Designing a minibinder against a But2 C-terminal domain protein

This site posed a problem of mixed chemistry. Its strands and loops placed methionine, leucine and tyrosine among amides, hydroxyls and a lysine, so a binder had to cover nonpolar surface while compensating polar groups for the water they lost. The target was the Ubiquitin 3 binding protein But2 C-terminal domain-containing protein from Sordariales, and the binder was a helical minibinder of 67 residues. All structures and binding outcomes here were predicted by computer, not measured.

Target sequence, possibly one domain of the protein: MQFSTLLITLSAAVGLTLAAPTAHSTCRRVQADATLLNVTNHPLLNVYQPQVISFSVPLKTVRRGPCALVADFPAGYSILDSSVQQGGPTLPINVIDVDGPAPGNSIGNIHFPSTVPDQKTKEAAKLTINSFRCREEMTFRFEVAGDGQVMFMTNGNYGLFMEFDC

Starting binder: DELSDNQEEQVMAVFNNLKERYPQVSDEAFEEAYDDLVEAAQEAGDDDQEMPQLLIQVYKKFQKKHQ

Predicted starting complex, target first:
Amino acid sequence: MQFSTLLITLSAAVGLTLAAPTAHSTCRRVQADATLLNVTNHPLLNVYQPQVISFSVPLKTVRRGPCALVADFPAGYSILDSSVQQGGPTLPINVIDVDGPAPGNSIGNIHFPSTVPDQKTKEAAKLTINSFRCREEMTFRFEVAGDGQVMFMTNGNYGLFMEFDC
Amino acid sequence: DELSDNQEEQVMAVFNNLKERYPQVSDEAFEEAYDDLVEAAQEAGDDDQEMPQLLIQVYKKFQKKHQ
């Protein structure tokens, strides 16, 4: 009676997906190990729902560092932001080192500059969160700075990436 | 009619997140949400930008209904 055998197919590895280079970029990138970022913080209600996300870098084939953690979105990309839903500013997402040289410490944030009332990015945005010495596996904790929820899909085309060989 | 592996992965990511965040909701409501997610993925087809939009809208509808 374990229909969770269908859930085992969800463990199919997302292979390293290399984005096609552009005219101005020789960077390679790998996508996050998650397909959805959904982080919530409501301190007065004792709700704290961060998300731990990893990036697997093919270290043996990296030609040069650093590795850069980026958030890359087109214009019109759907983002759920509870502050924007209430007419407020976008909520920053703090990014915390988990397995690097400064575990437990903030290494940057994701802060969308604006959204329109329908909770979509107003303009295309590529945000560099931080850069690091490349490691084979790099893990971070994402959490809302403040009170609210931020959610978006991340995939091989848009979302969270680790870039290298730039 | 059938979802690609990539579409199913995205649908399941959203669906499992809904179940994790709303454990008090009935099995019937989750079945309806799953059907909505599948329908959204089928509507998006191979459009990689539309897919996230439609899946997030299903999440928002579920959240509004069950908050």
């Amino acid at each position: 009676m374990q229909f969770s055998t269908l859930l085992i197919t969800l463990s199919a590895a997302v292979g390293l997906t290399l984005a096609a280079p552009t005219a101005h970029s020789t960077c390679r990138r790998v996508q996050a190990d998650a397909t959805l970022l959904n982080v919530t913080n409501h301190p007065l209600l004792n709700v704290y729902q961060p998300q731990v996300i990893s990036f697997s870098v093919p270290l043996k084939t990296v030609r040069r560092g650093p590795c850069a953690l980026v958030a890359d979105f087109p214009a019109g990309y759907s983002i759920l932001d509870s502050s924007v839903q209430q007419g407020g500013p976008t909520l920053p997402i703090n990014v915390i080192d988990v397995d690097g040289p400064a575990p437990g410490n903030s290494i940057g944030n994701i802060h969308f500059p604006s959204t329109v009332p329908d909770q979509k990015t107003k303009e295309a945005a590529k945000l560099t969160i931080n850069s690091f010495r490349c490691r084979e596996e790099m893990t971070f904790r994402f959490e809302v700075a403040g009170d609210g929820q931020v959610m978006f899909m991340t995939n091989g085309n848009y979302g969270l990436f680790m870039e290298f060989d730039c | 009619d059938e979802l690609s592996d990539n579409q199913e992965e995205q649908v399941m990511a959203v669906f499992n997140n809904l179940k994790e965040r709303y454990p008090q909701v009935s099995d019937e409501a989750f079945e309806e949400a799953y059907d909505d997610l599948v329908e959204a993925a089928q509507e998006a087809g191979d459009d990689d930008q539309e897919m996230p939009q439609l899946l997030i809208q299903v999440y928002k509808k579920f959240q509004k209904k069950h908050q």

Residues belong to the binder unless marked as the target's. In the starting model, Q10 and V14 of helix 1 joined P52 and I56 of helix 3 around target M153, while N17, R21 and Y59 hydrogen-bonded to target N38. Each step was made on, and compared with, the current lead, initially the starting binder.

Step 1, R21F, was predicted to be severely damaging. Arginine had hydrogen-bonded to target N38, T40 and Q49, including the N38 backbone. Phenylalanine, whose ring has no donor group, merely rested against target Q49, suggesting that bulk could not replace those bonds.

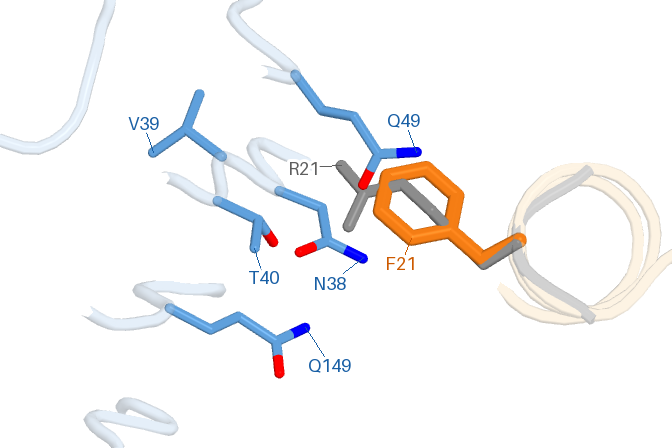
R21F beside target N38, T40 and Q49, with the old side chain gray, the new one orange and target residues blue. Throughout, dashed lines are the polar contacts of just the one model drawn; the text counts only contacts that most of the models share.

In step 2, N16G/R21A/P52I/Q63A came out far behind in the prediction. The alanines removed the polar groups of R21 and of Q63, a partner of target Q149, and glycine may have loosened helix 1. The binder could not be placed reliably, leaving the individual effects unresolved.

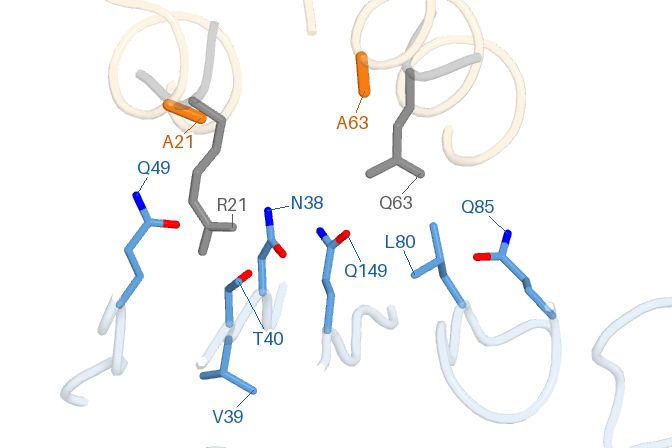
R21A and Q63A with target N38, Q49 and Q149.

Step 3, Q10H/R21T/D48N/L55A, was strongly disfavored by the calculation. H10 lay against target T35 and M153, but T21 only grazed target N38, and N48 lost the aspartate's hydrogen bond to target N157. The polar losses plausibly outweighed the new packing.

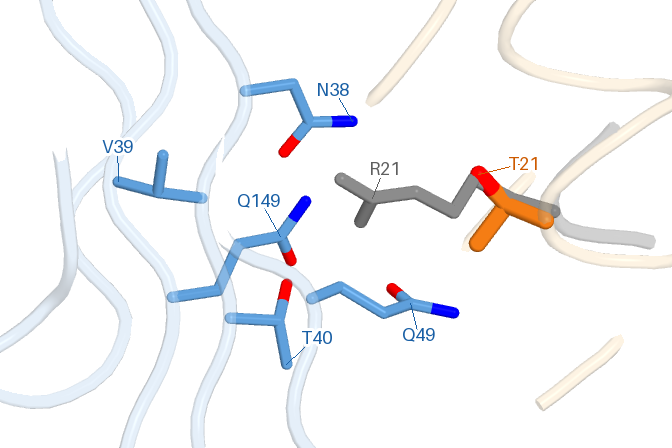
R21T near target N38, T40 and Q49.

For step 4, A13L/N17T/Q53K/Q63S was computed to be highly unfavorable. No dependable binding geometry emerged. Q53 had hydrogen-bonded to target K120, so lysine there may have introduced charge repulsion, although the hydrogen-bonding amides of N17 and Q63 were replaced too.

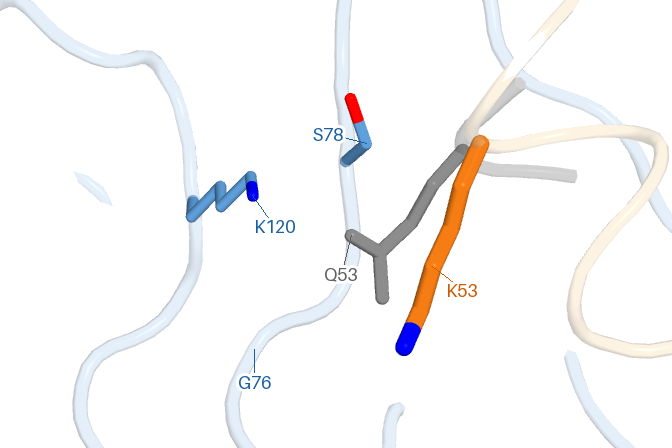
Q53K with target G76, S78 and K120.

Step 5, R21T alone, underperformed badly in silico. Threonine brushed target N38 and kept none of arginine's hydrogen bonds, probably because its hydroxyl could not reach. This substitution was therefore enough to produce a setback like that of step 3.

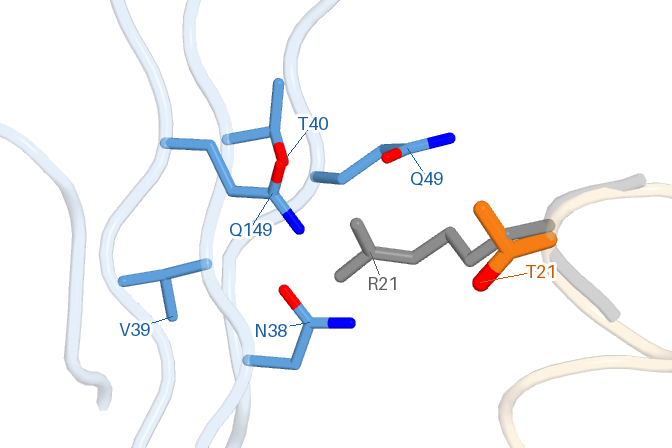
R21T facing target N38, V39, T40 and Q49.

In step 6, Q10T/V14F/N16L/R21T was predicted to be damaging. Position 21 again lost its bonds, while F14 extended valine's contact with target M153 to target L36 and M151. That wider nonpolar coverage may explain why the loss was milder than with R21T alone, but V14F was never isolated.

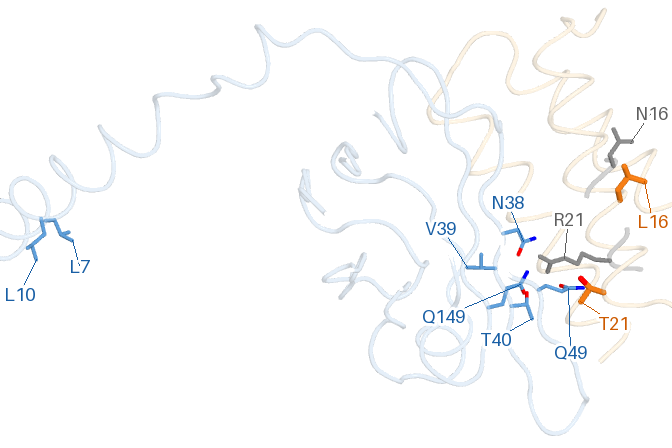
R21T and N16L with target L7, L10, N38 and Q49.

Step 7, R21Y, came out behind in the prediction. Tyrosine stayed against target N38 and Q49 and preserved the bond to the N38 backbone, though not arginine's other bonds. It cost less than phenylalanine, which suggested that a donor at the end of a long side chain mattered here.

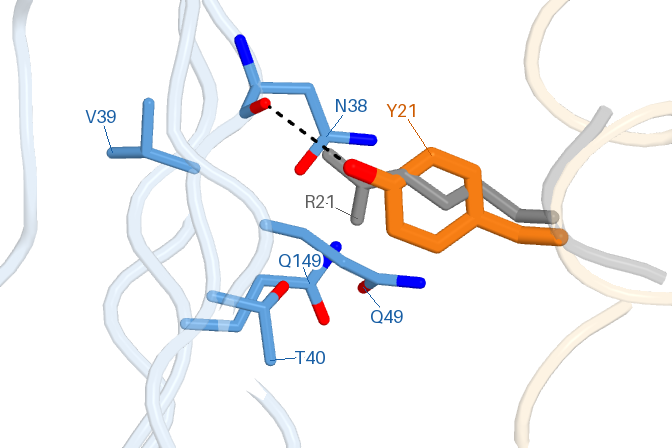
R21Y alongside target N38, T40 and Q49.

The pair in step 8, N17T/D48T, was heavily disfavored by the calculation. N17 had hydrogen-bonded to target N38, and D48 to target N157. Threonine branches close to the backbone and may have suited neither those bonds nor the helices, but the modelled complex was too uncertain to tell.

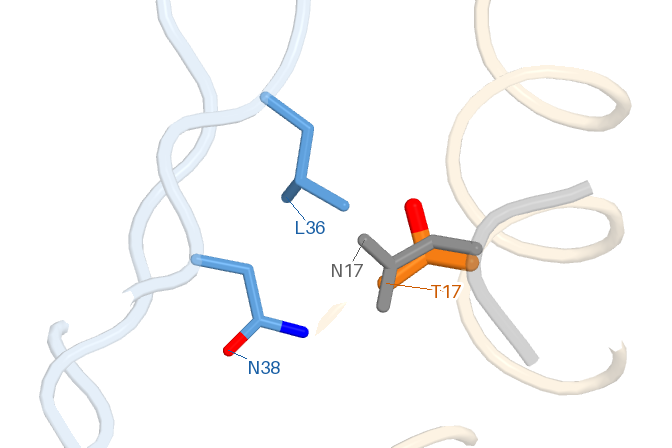
N17T next to target L36 and N38.

Step 9, R21N/Q49A, was computed to be very unfavorable. Asparagine, polar but short, only skimmed target N38 and Q49. On helix 3, alanine gave up the binder glutamine's packing against target P74 and its bond to the backbone of target A75, so both helices lost contacts.

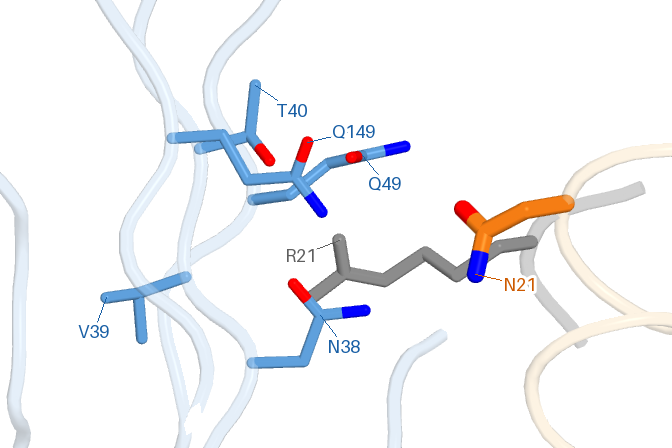
R21N opposite target N38, T40 and Q49.

In step 10, E9W/Y59H underperformed in silico. Position 9 remained at the fringe, near target T35. Histidine kept tyrosine's contact with target M151 but lost its hydrogen bond to target N38, making the shorter reach at position 59 the likelier cause.

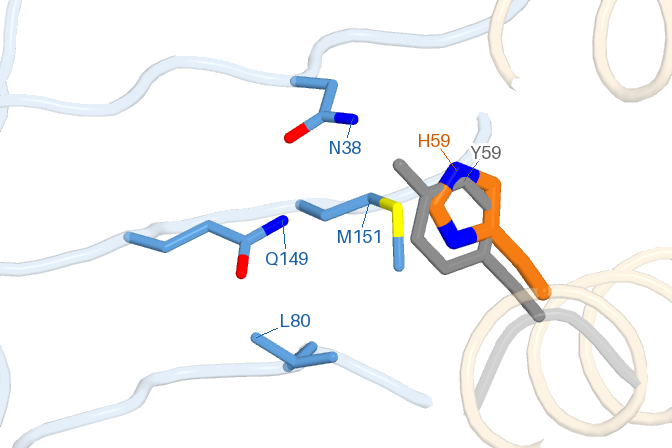
Y59H among target N38, L80, Q149 and M151.

Step 11, E9M/N17F/R21L/K60H, fell far behind in the prediction. The variant had no trustworthy placement on the target. With N17 and R21 both replaced by hydrocarbon side chains, helix 1 presumably had little left to offer the amide of target N38.

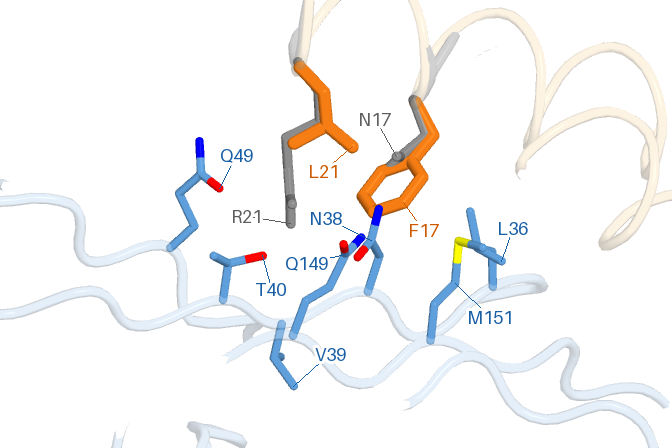
N17F and R21L, overlaid on the earlier design's pose, with target L36, N38 and Q49.

For step 12, Q10M/M12R/L55R/K60M was predicted to be highly damaging. Q10 and, marginally, L55 had touched target M153, while K60 had leaned on target L80. A charge at position 55 may have disturbed nonpolar packing, but the new contacts could not be established.

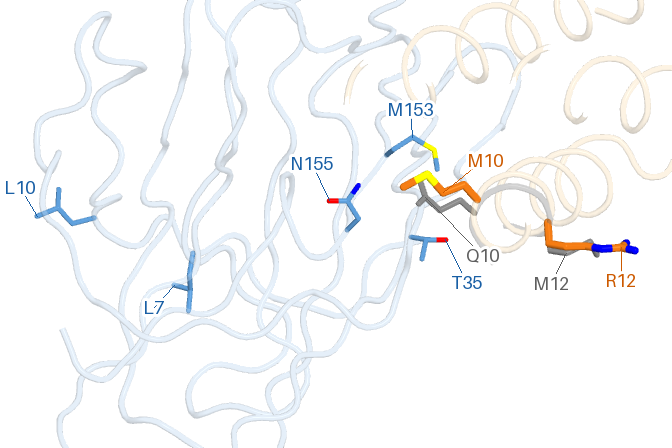
Q10M and M12R with target L7, L10, T35 and M153.

Step 13, Q10I/V14Y/P52Y/Q63L, was sharply disfavored by the calculation. The compact V14 and P52 had both fitted against target M153, and tyrosines may have crowded it. Leucine also could not keep the bond from Q63 to target Q149. No reliable arrangement was available to check either explanation.

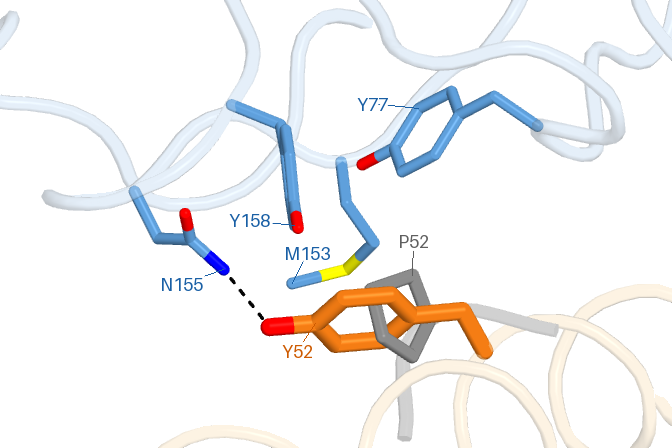
P52Y beside target Y77, M153, N155 and Y158.

Step 14, E9K, was predicted to be advantageous and became the current lead. Glutamate had grazed target T35, and lysine only brushed target Q31 and T35, while Q53 gained packing against target K120. Reversing a charge at the rim may have helped, but these contacts did not clearly explain the gain.

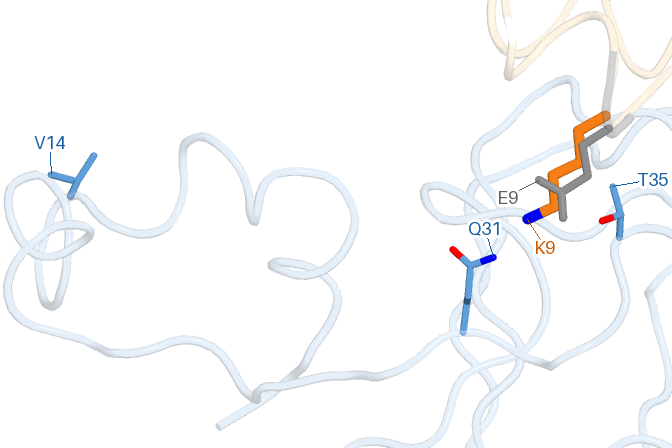
E9K near target V14, Q31 and T35.

In step 15, D48E/Q53D outperformed the current lead in silico, and both substitutions were carried forward with E9K. The longer E48 retained the hydrogen bond to target N157 and shifted its packing there from target Y158. D53 replaced a neutral hydrogen bond to target K120 with a salt bridge and also bonded to target S78. Charge pairing was a plausible source of the gain, though neither substitution was tested alone.

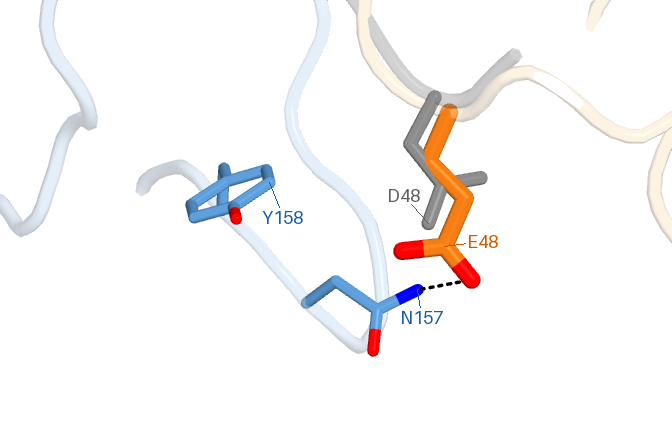
D48E with target N157 and Y158.

Step 16, N17I, was computed to be strongly unfavorable. Isoleucine still lay against target L36 and N38 but could not hydrogen-bond to the latter. Nearby, Q10 and A13 lost their packing on target T35, and R21 its packing on target N38. The asparagine amide seemed to help seat helix 1.

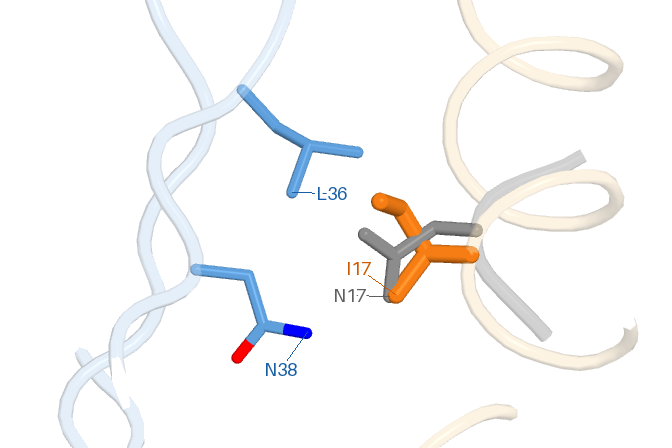
N17I beside target L36 and N38.

In step 17, D5P/Q49P/P52S/K60T came out ahead in the prediction and became the current lead. P49 exchanged glutamine's contacts with target P74 and A75 for packing against target Y77, an aromatic partner well suited to a proline ring. S52 left that tyrosine but stayed on target M153, while E48 settled against target Y77 and L55 against target M153. P5 made no lasting contact, and T60 lost lysine's bond to target Q119 and most of its contact with target L80. Repacking along helix 3 may have outweighed the losses, which included the bond from R21 to target T40, but no single substitution could be credited.

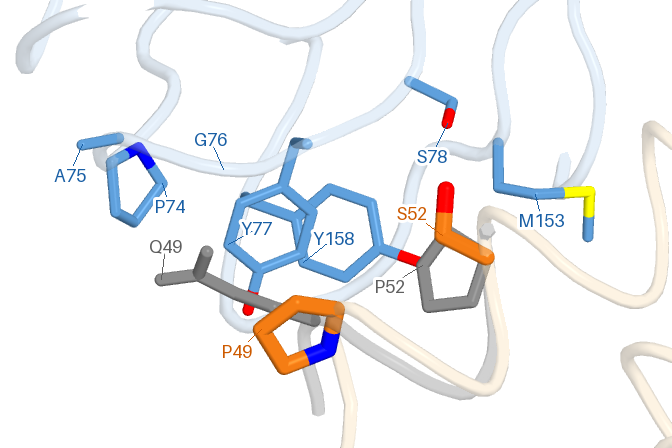
Q49P and P52S with target P74, A75, Y77 and M153.

Step 18, N17S/R21N/T60V/H66N, underperformed by a wide margin in silico. Serine kept a hydrogen bond to target N38, valine met target L80, and position 66 stayed off the interface. N21, however, scarcely reached target N38 and Q49, so losing arginine was again a likely cause. E48 and P49 also slipped off target Y77.

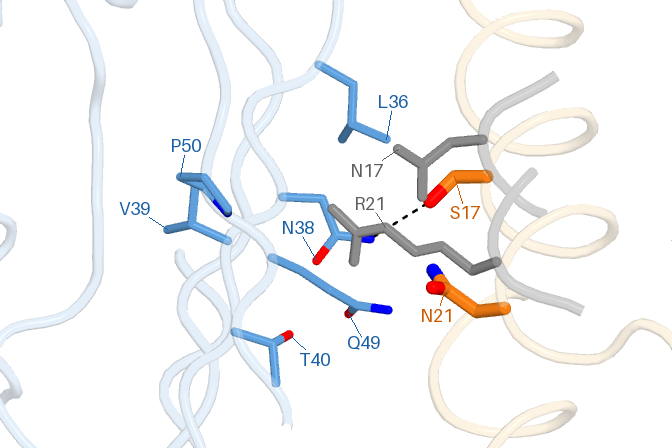
R21N and N17S near target L36, N38 and Q49.

Step 19, Q10W/R21T, was predicted to be severely damaging. Tryptophan kept glutamine's contacts with target T35 and M153 and added target N155, while threonine hardly reached target N38. The larger ring apparently could not make up for arginine's missing hydrogen bonds.

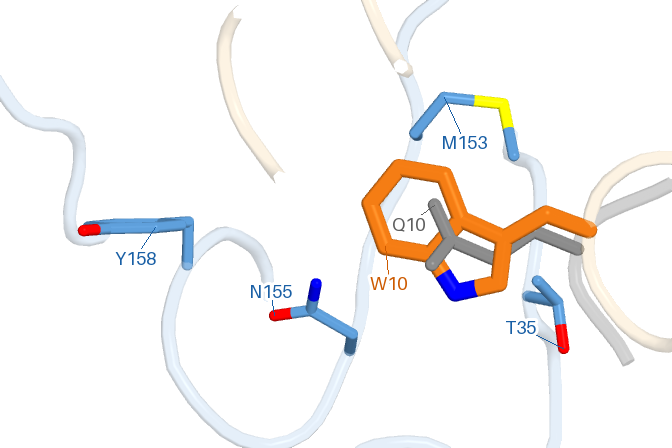
Q10W among target T35, M153, N155 and Y158.

The best design overall was the lead from step 17, carrying D5P/E9K/D48E/Q49P/P52S/Q53D/K60T. It came out far ahead of the starting binder in the prediction, with a confidently modelled interface.

Final binder: DELSPNQEKQVMAVFNNLKERYPQVSDEAFEEAYDDLVEAAQEAGDDEPEMSDLLIQVYTKFQKKHQ

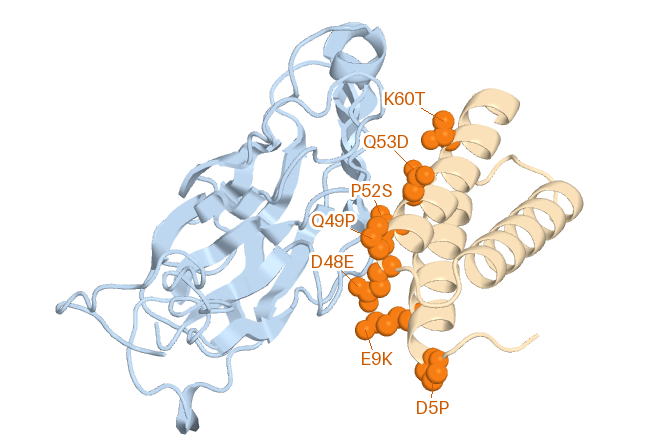
The whole final complex, with the target pale blue, the binder pale orange and side chains that differ from the start as orange spheres.

Taken together, the predictions favored a binder that surrounded target N38 with hydrogen-bonding partners: a long arginine at 21 that also reached target Q49, an asparagine at 17, and a tyrosine at 59 whose ring covered target M151. Beside these, Q10, V14, S52 and L55 enclosed target M153, A13 met target T35, I56 lay against target S78 and L80, and Q63 bonded to target Q149. On helix 3, the calculation favored acidic side chains at 48 and 53 as a pair, facing target N157 and K120, and a proline at 49 against target Y77 as part of a larger set of substitutions.

The changes to avoid, by the same predictions, were short or aromatic side chains at 21 and a nonpolar one at 17. Histidine at 59, lysine at 53, arginine at 55 and paired tyrosines at 14 and 52 were also suspect, though they were seen only in combinations. Added packing never fully repaid the loss of arginine at 21.